# Substitutions in a nanobody designed against 2-hydroxychromene-2-carboxylate isomerase

The target is 2-hydroxychromene-2-carboxylate isomerase from Myxococcia.

Target sequence: MDSATFDFFYDLSSPYSYLASTQLRGISERTGARPRLYPITLGGLRKATGHQIPPPQQLSYMAQDTARWAQKYGVPMQIPKAFPVSTILPLRTVVAAARNGGGERAMQALFRAYWGEGEDISDPALVERVLRDASLDGKRLVAMAAEQDVKDELRKNTDLALARGVFGVPTIFVGERSFWGNDRLEFVESALRQAPLAK

Starting nanobody, numbered sequentially along the chain: QLQLVESGGGLVQPGGSLRLSCEASGSNVSMNISAWYRQAPGKQRELVAWITLTGSTEYADSVKGRFTISRDNAKNTVYLQMNSLRPEDTAIYYCAALRVEDNRASFHWGKGTPVTVSS

In silico complex, binder last:
Amino acid sequence: MDSATFDFFYDLSSPYSYLASTQLRGISERTGARPRLYPITLGGLRKATGHQIPPPQQLSYMAQDTARWAQKYGVPMQIPKAFPVSTILPLRTVVAAARNGGGERAMQALFRAYWGEGEDISDPALVERVLRDASLDGKRLVAMAAEQDVKDELRKNTDLALARGVFGVPTIFVGERSFWGNDRLEFVESALRQAPLAK
Amino acid sequence: QLQLVESGGGLVQPGGSLRLSCEASGSNVSMNISAWYRQAPGKQRELVAWITLTGSTEYADSVKGRFTISRDNAKNTVYLQMNSLRPEDTAIYYCAALRVEDNRASFHWGKGTPVTVSS
Repeated sequence: MDSATFDFFYDLSSPYSYLASTQLRGISERTGARPRLYPITLGGLRKATGHQIPPPQQLSYMAQDTARWAQKYGVPMQIPKAFPVSTILPLRTVVAAARNGGGERAMQALFRAYWGEGEDISDPALVERVLRDASLDGKRLVAMAAEQDVKDELRKNTDLALARGVFGVPTIFVGERSFWGNDRLEFVESALRQAPLAK
Repeated sequence: QLQLVESGGGLVQPGGSLRLSCEASGSNVSMNISAWYRQAPGKQRELVAWITLTGSTEYADSVKGRFTISRDNAKNTVYLQMNSLRPEDTAIYYCAALRVEDNRASFHWGKGTPVTVSS
């Protein structure tokens, strides 16, 4: 029996992507669907679409809003003391890890380190340790983040997101249907429970 | 108790330059995001530029290429270099900051420094 799939586009810089990522296993267990994970750069998305980083007062509100969602989900959440940091390096390590089936494990570990525990995931030594503690070869993955083919693959994922009409993260696709935001997950789950038409 | 104090405003002719400074003082003066806003008479306060702790910047379209935001973390100071000034840049300029402390984010305003661009 083939399982349905859904596509999860995210950046580690997004606290709403973190929140959504904590719910993916539950959605899979209830629906039988499997996620396909697409790390992208939110900065690359914004440059291509002309969207700007939210103004500082909106970011202050988002800190309150994400804390409410974390409480609802029963997951840890902290605003990182070094916020905001570049997520380019850790996103590249996720791309590298995915080549050997470690992409989800890397994503979950780095999301937890940044948004759950408030650690600075722009620090290569910290990224190496986080990945090692998640039973991945952190030293090798950090080294691979400097390789051109890994850089190009992250860019290719971002280009794919743009081609599919993604303008923000998290965005989830069920077939051709798109759902933008952590607050749309119940609609994602409803879509997965319906008998999908082949497209 | 974060206090933001702007300086460097004044009267300048069109085409001239000014450098605004915003100094943070008080206990725990960390500024995760620093910004400049401006408010012309009878208009809403608008974002001019902002800079993150790691040095990433954003600018309003009306000032791109003419204004530069920068920071000196050792002095807890954020600067706005304003070149090629126009009468439309006349406003009160406000420093603002987002600070993350104790798992909370708070937004702070300075008192403003006036800038007048006229012949």

All structures and outcomes here are computed predictions, untested by experiment.

## CDR2 and CDR3

Judged against the starting design, L53R confers essentially no change in predicted binding. At this CDR2 position, leucine and arginine both rest against target A82, and the charge finds no partner. Leucine stays.

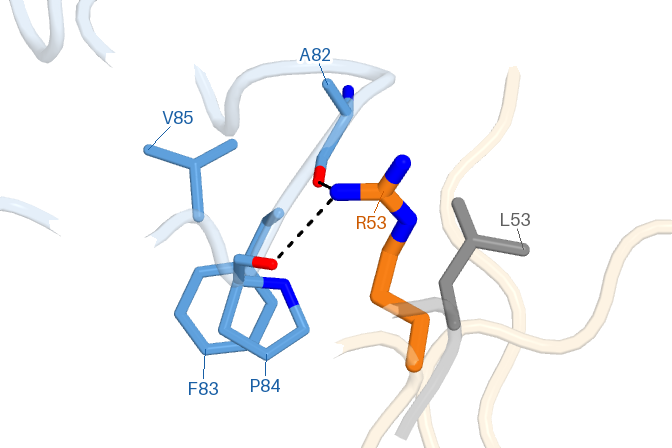
L53R beside target A82, F83, P84 and V85, with the old side chain gray, the new one orange and target residues blue. In every panel, a dashed line is a polar contact in that particular model; the description keeps to bonds found in a majority of the models.

The binder is next modified by T54R+A105M, and its predicted affinity rises. In CDR2, T54 only grazes target P84 and V85, whereas R54 hydrogen-bonds to target S122. In CDR3, M105 keeps alanine's backbone hydrogen bond to target S60 and adds packing against target L59, S60, A63, I79 and F83. Flexible, nonpolar methionine plausibly suits this largely hydrophobic patch, although either substitution could supply the gain. Both are carried forward.

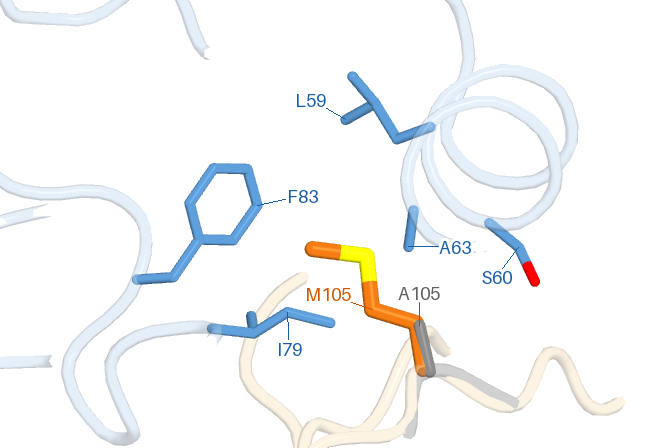
A105M with target L59, S60, A63, I79 and F83.

Applied to this new binder, R54K+V100Y is predicted to be detrimental. K54 trades the bond to target S122 for a salt bridge with D120 and packing on V85, while Y100 touches target K81 instead of F83. Framework Y37 also loses its hydrogen bond to target Q57. A new salt bridge thus does not guarantee a better design.

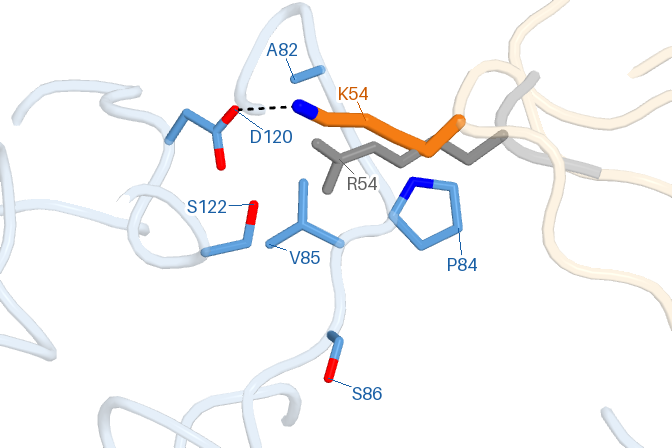
R54K with target V85, D120, S122 and nearby residues.

## Across the three loops

Compared with the best design so far, V29S leaves predicted binding about the same. Neither residue at this CDR1 position makes lasting contact with the target, and valine stays.

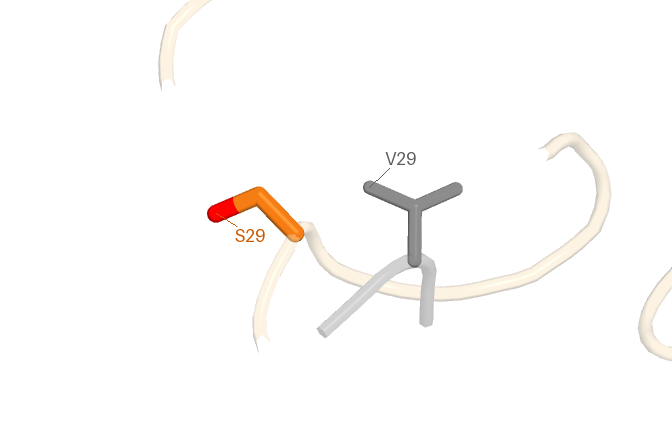
V29S, with no target residue near enough to draw.

With T52Y, modelled affinity falls sharply. Tyrosine keeps threonine's contact with target P84 and also reaches target I53, but binder M105 loses its backbone bond to target S60. The large ring may shift the binder where compact threonine fits.

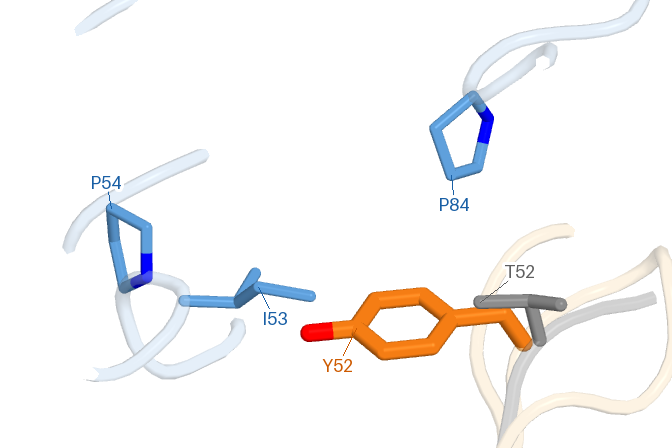
T52Y with target I53, P54 and P84.

In CDR3, N103D+R104L is expected to harm binding. N103 hydrogen-bonds to the target backbone at M77 and I79. D103 touches target Q78 but keeps only the I79 bond, perhaps because its side chain cannot donate a hydrogen bond. L104 loses arginine's faint contact with I79, so either substitution could be responsible.

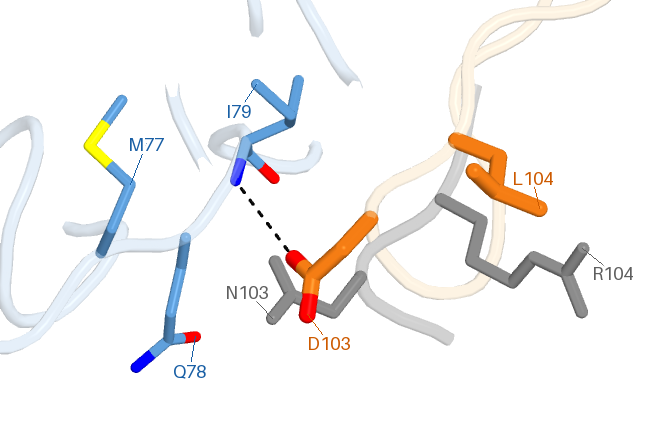
N103D+R104L with target M77, Q78 and I79.

Against the best design so far, N32G+N103S confers no clear change in predicted binding and is not kept. G32 gives up asparagine's bonds to the target backbone at K81 and F83, and S103 only brushes target residues 77–79. Fresh packing by binder L47 and W50 along target prolines 54–56 may compensate.

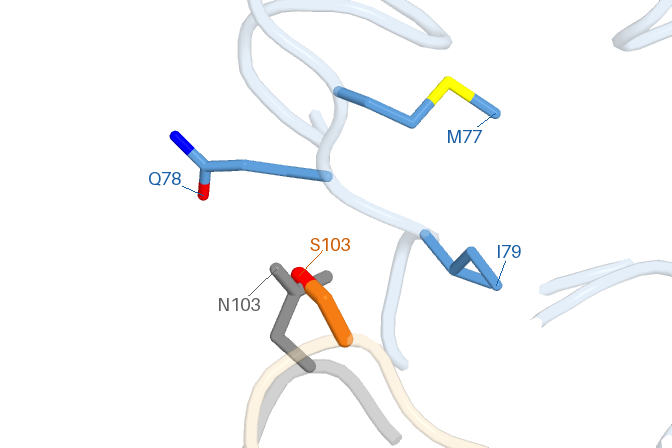
N103S with target M77, Q78 and I79.

When the binder receives W50F+V100Y, its predicted affinity drops steeply. W50 lies against target I53, P56 and L59, and V100 against target I79 and F83. The variant cannot be placed reliably, so its contacts are unknown. Phenylalanine may cover too little of this nonpolar surface, but V100Y also appears in the earlier unfavorable pair.

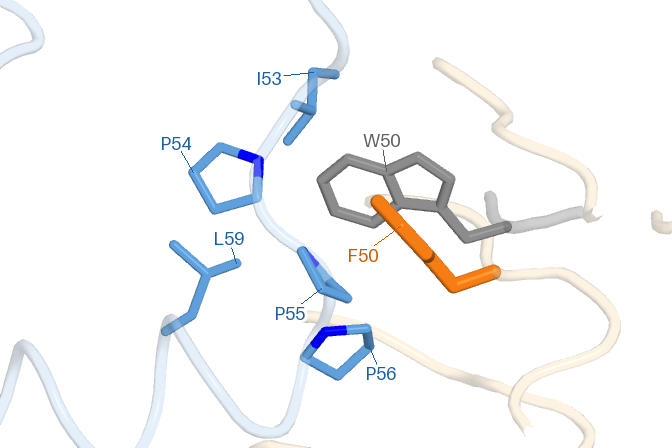
W50F with target I53, P54, P55, P56 and L59.

Applied alone, N103G is predicted to be neutral and is set aside. Glycine loses the bond to target M77 but forms a main-chain hydrogen bond with the backbone of target I79, suggesting that this contact needs no side chain.

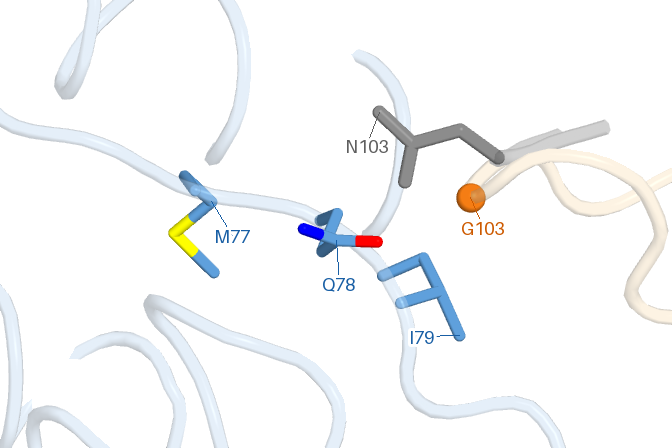
N103G with target M77, Q78 and I79.

Relative to the best design so far, I33S+M105G confers greatly diminished binding in the model. I33 ordinarily sits against target P56 and P84, and M105 covers the patch around target L59 and F83. No dependable structure emerges, but removing two hydrophobic side chains probably strips away important packing.

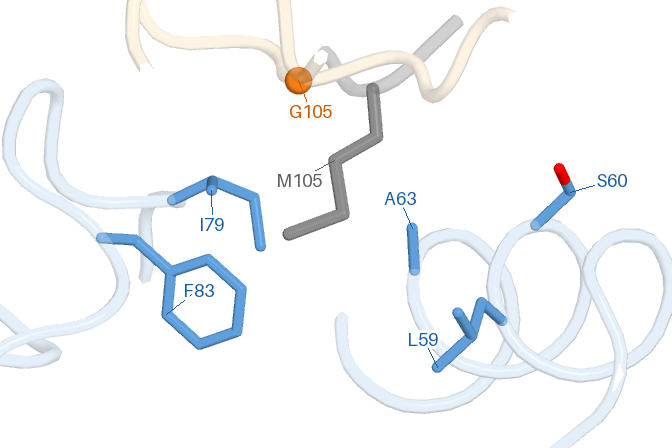
M105G with target L59, S60, A63, I79 and F83.

## CDR1 and the target loop around K81

With N32D+E58P, computed affinity falls a long way, and the binding geometry is uncertain. Aspartate puts a negative charge where N32 bonds to the target backbone. Proline replaces a glutamate that touches target I53, and it may distort CDR2. Either could explain the loss.

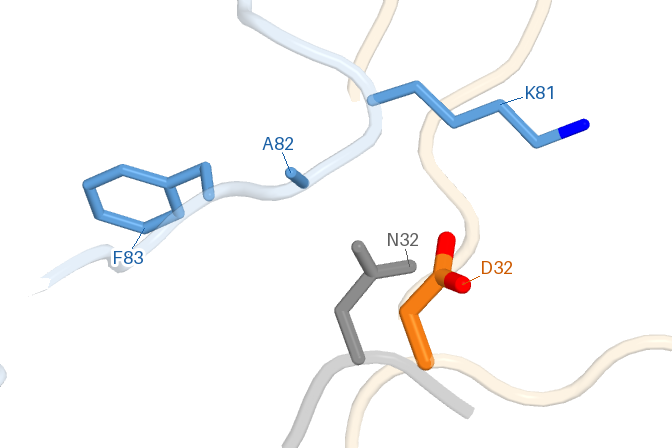
N32D with target K81, A82 and F83.

N32Y+N103L is predicted to be strongly detrimental. Two asparagines that bond to the target backbone give way to larger, less polar residues. Crowding is plausible, although the variant has no trustworthy placement to confirm it.

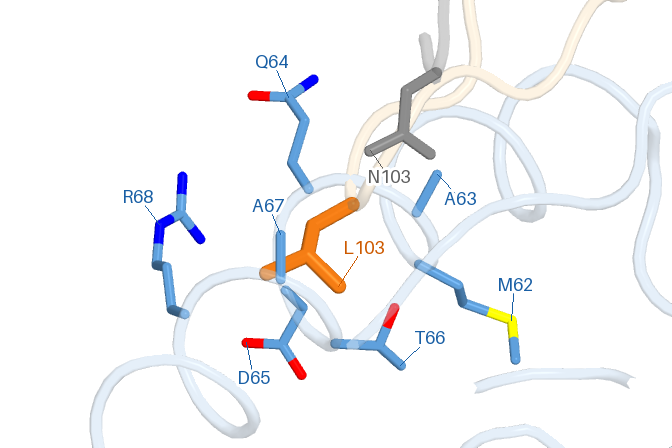
N103L, with the variant laid onto the earlier design's pose and target residues M62 through R68 drawn.

Judged against the best design so far, N32W confers weaker predicted binding. Tryptophan loses the bonds to target K81 and F83 and finds no stable contact, while binder V100 parts from F83. Since glycine is tolerated here alongside N103S, bulk seems a likelier cause than the missing bonds alone.

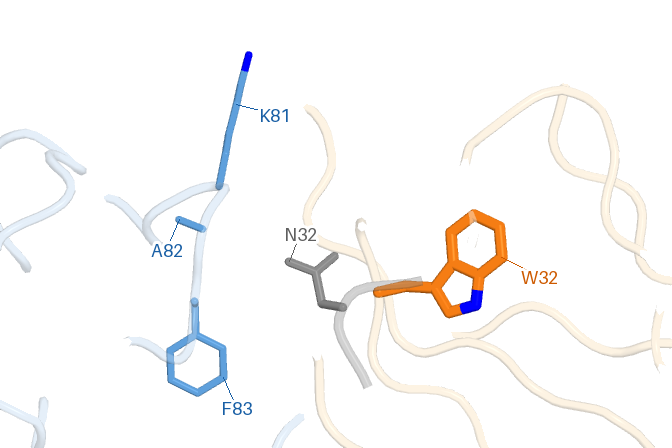
N32W with target K81, A82 and F83.

L53R is now made in the binder carrying T54R+A105M, and predicted affinity rises. Here L53 has no persistent contact, whereas R53 lies against target A82 and F83. Binder I33, L47 and W50 gain contacts with target L59, P56 and P55, respectively, although W50 loses others and R54 releases target S122. The same substitution is neutral in the starting design, so its value appears to depend on the surrounding sequence. R53 is carried forward.

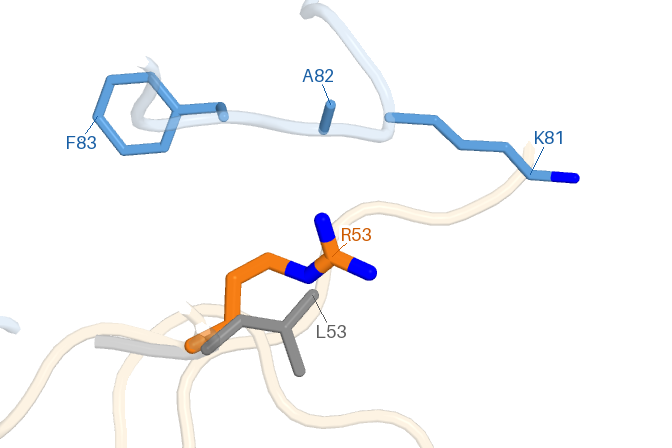
L53R with target K81, A82 and F83.

## The edges of the interface

Applied to this updated binder, V29S+N103G is predicted to be beneficial. S29 stays clear of the target. G103 keeps a backbone bond with target I79 but gives up M77 and Q78, and binder M105 loses packing on target S60 and I79. These contacts do not explain the gain, and each substitution alone is neutral in the earlier background. Both are kept.

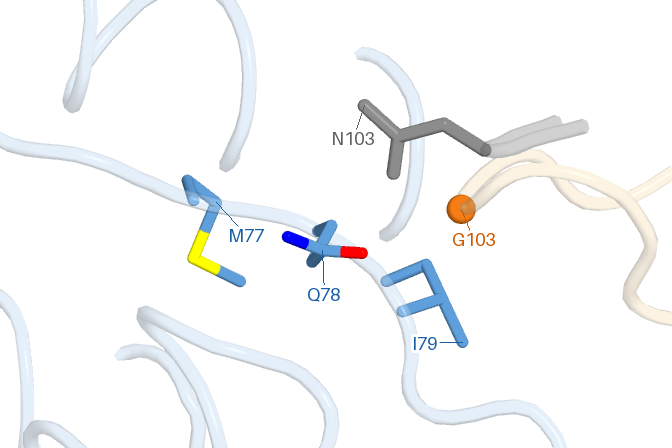
N103G with target M77, Q78 and I79.

Compared with the best design so far, N28F confers diminished predicted binding. Neither residue engages the target, so the effect is presumably indirect. Binder W50 loses its backbone bond to target P54 and its packing on P55, which may outweigh gains such as a salt bridge from binder R54 to target D120.

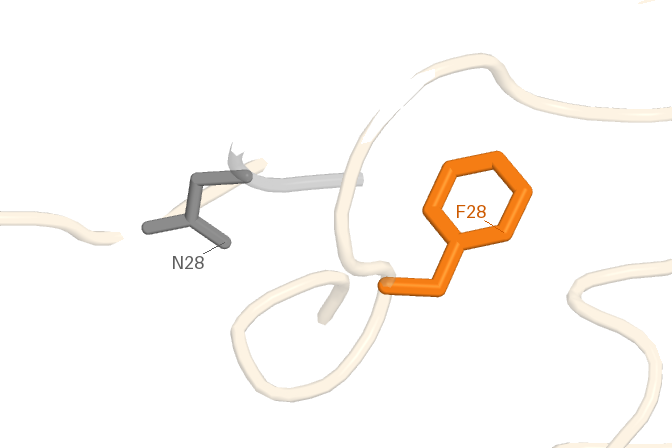
N28F, with the old binder laid onto the new pose and no target residue near enough to draw.

With M31I, modelled affinity falls. This position also lacks steady target contact before and after. Binder M105 regains some packing, but I33 separates from target L59 and W50 from target P54. Branched isoleucine may reshape CDR1, though the contacts do not establish this.

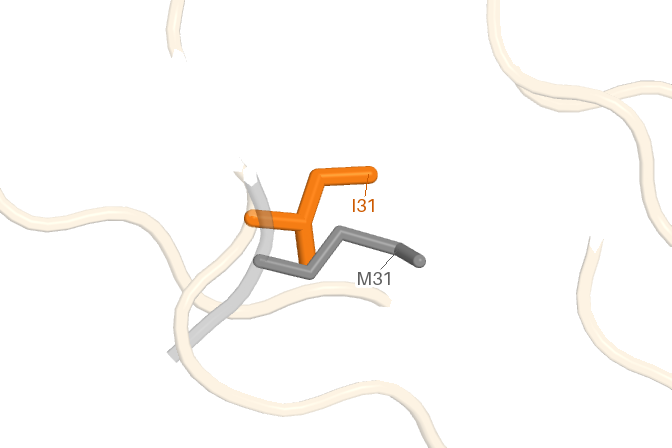
M31I, with no target residue near enough to draw.

## What this target wants from a binder

The best design overall carries V29S+L53R+T54R+N103G+A105M. It is predicted to bind far better than the starting nanobody, and its interface is modelled with moderate confidence.

Final sequence: QLQLVESGGGLVQPGGSLRLSCEASGSNSSMNISAWYRQAPGKQRELVAWITRRGSTEYADSVKGRFTISRDNAKNTVYLQMNSLRPEDTAIYYCAALRVEDGRMSFHWGKGTPVTVSS

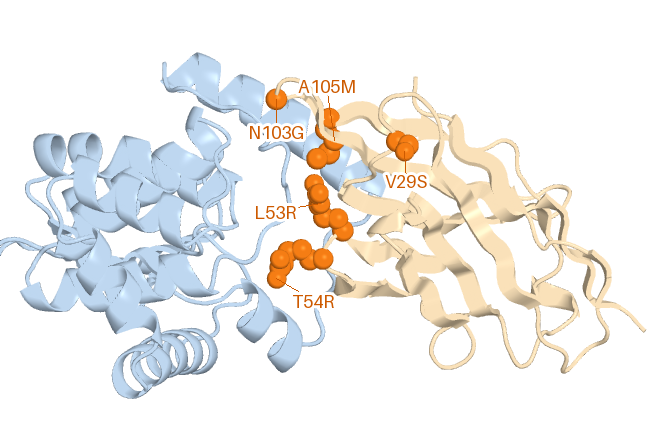
The whole final complex, with the target pale blue, the binder pale orange and side chains that differ from the start as orange spheres.

The predictions favor broad nonpolar coverage. Binder L47, W50, L98 and F107 line the target's prolines 54–56, I33 bridges target L59 and P84, V100 meets target I79, and the long side chain of M105 reaches target L59, A63 and F83. Along target residues 81–86, the favored arrangement is compact T52 followed by arginines at 53 and 54, which make packing contacts rather than salt bridges in the final model. Small residues suit binder positions 32 and 103, where asparagine and glycine bond to the target backbone.

The predictions argue against large aromatic residues at binder positions 32 and 52, and possibly 100, and against N28F and M31I despite their lack of direct contact. Shrinking I33, W50 or M105, placing aspartate at 32 or 103, and introducing proline at 58 also look risky, although that evidence comes only from paired substitutions.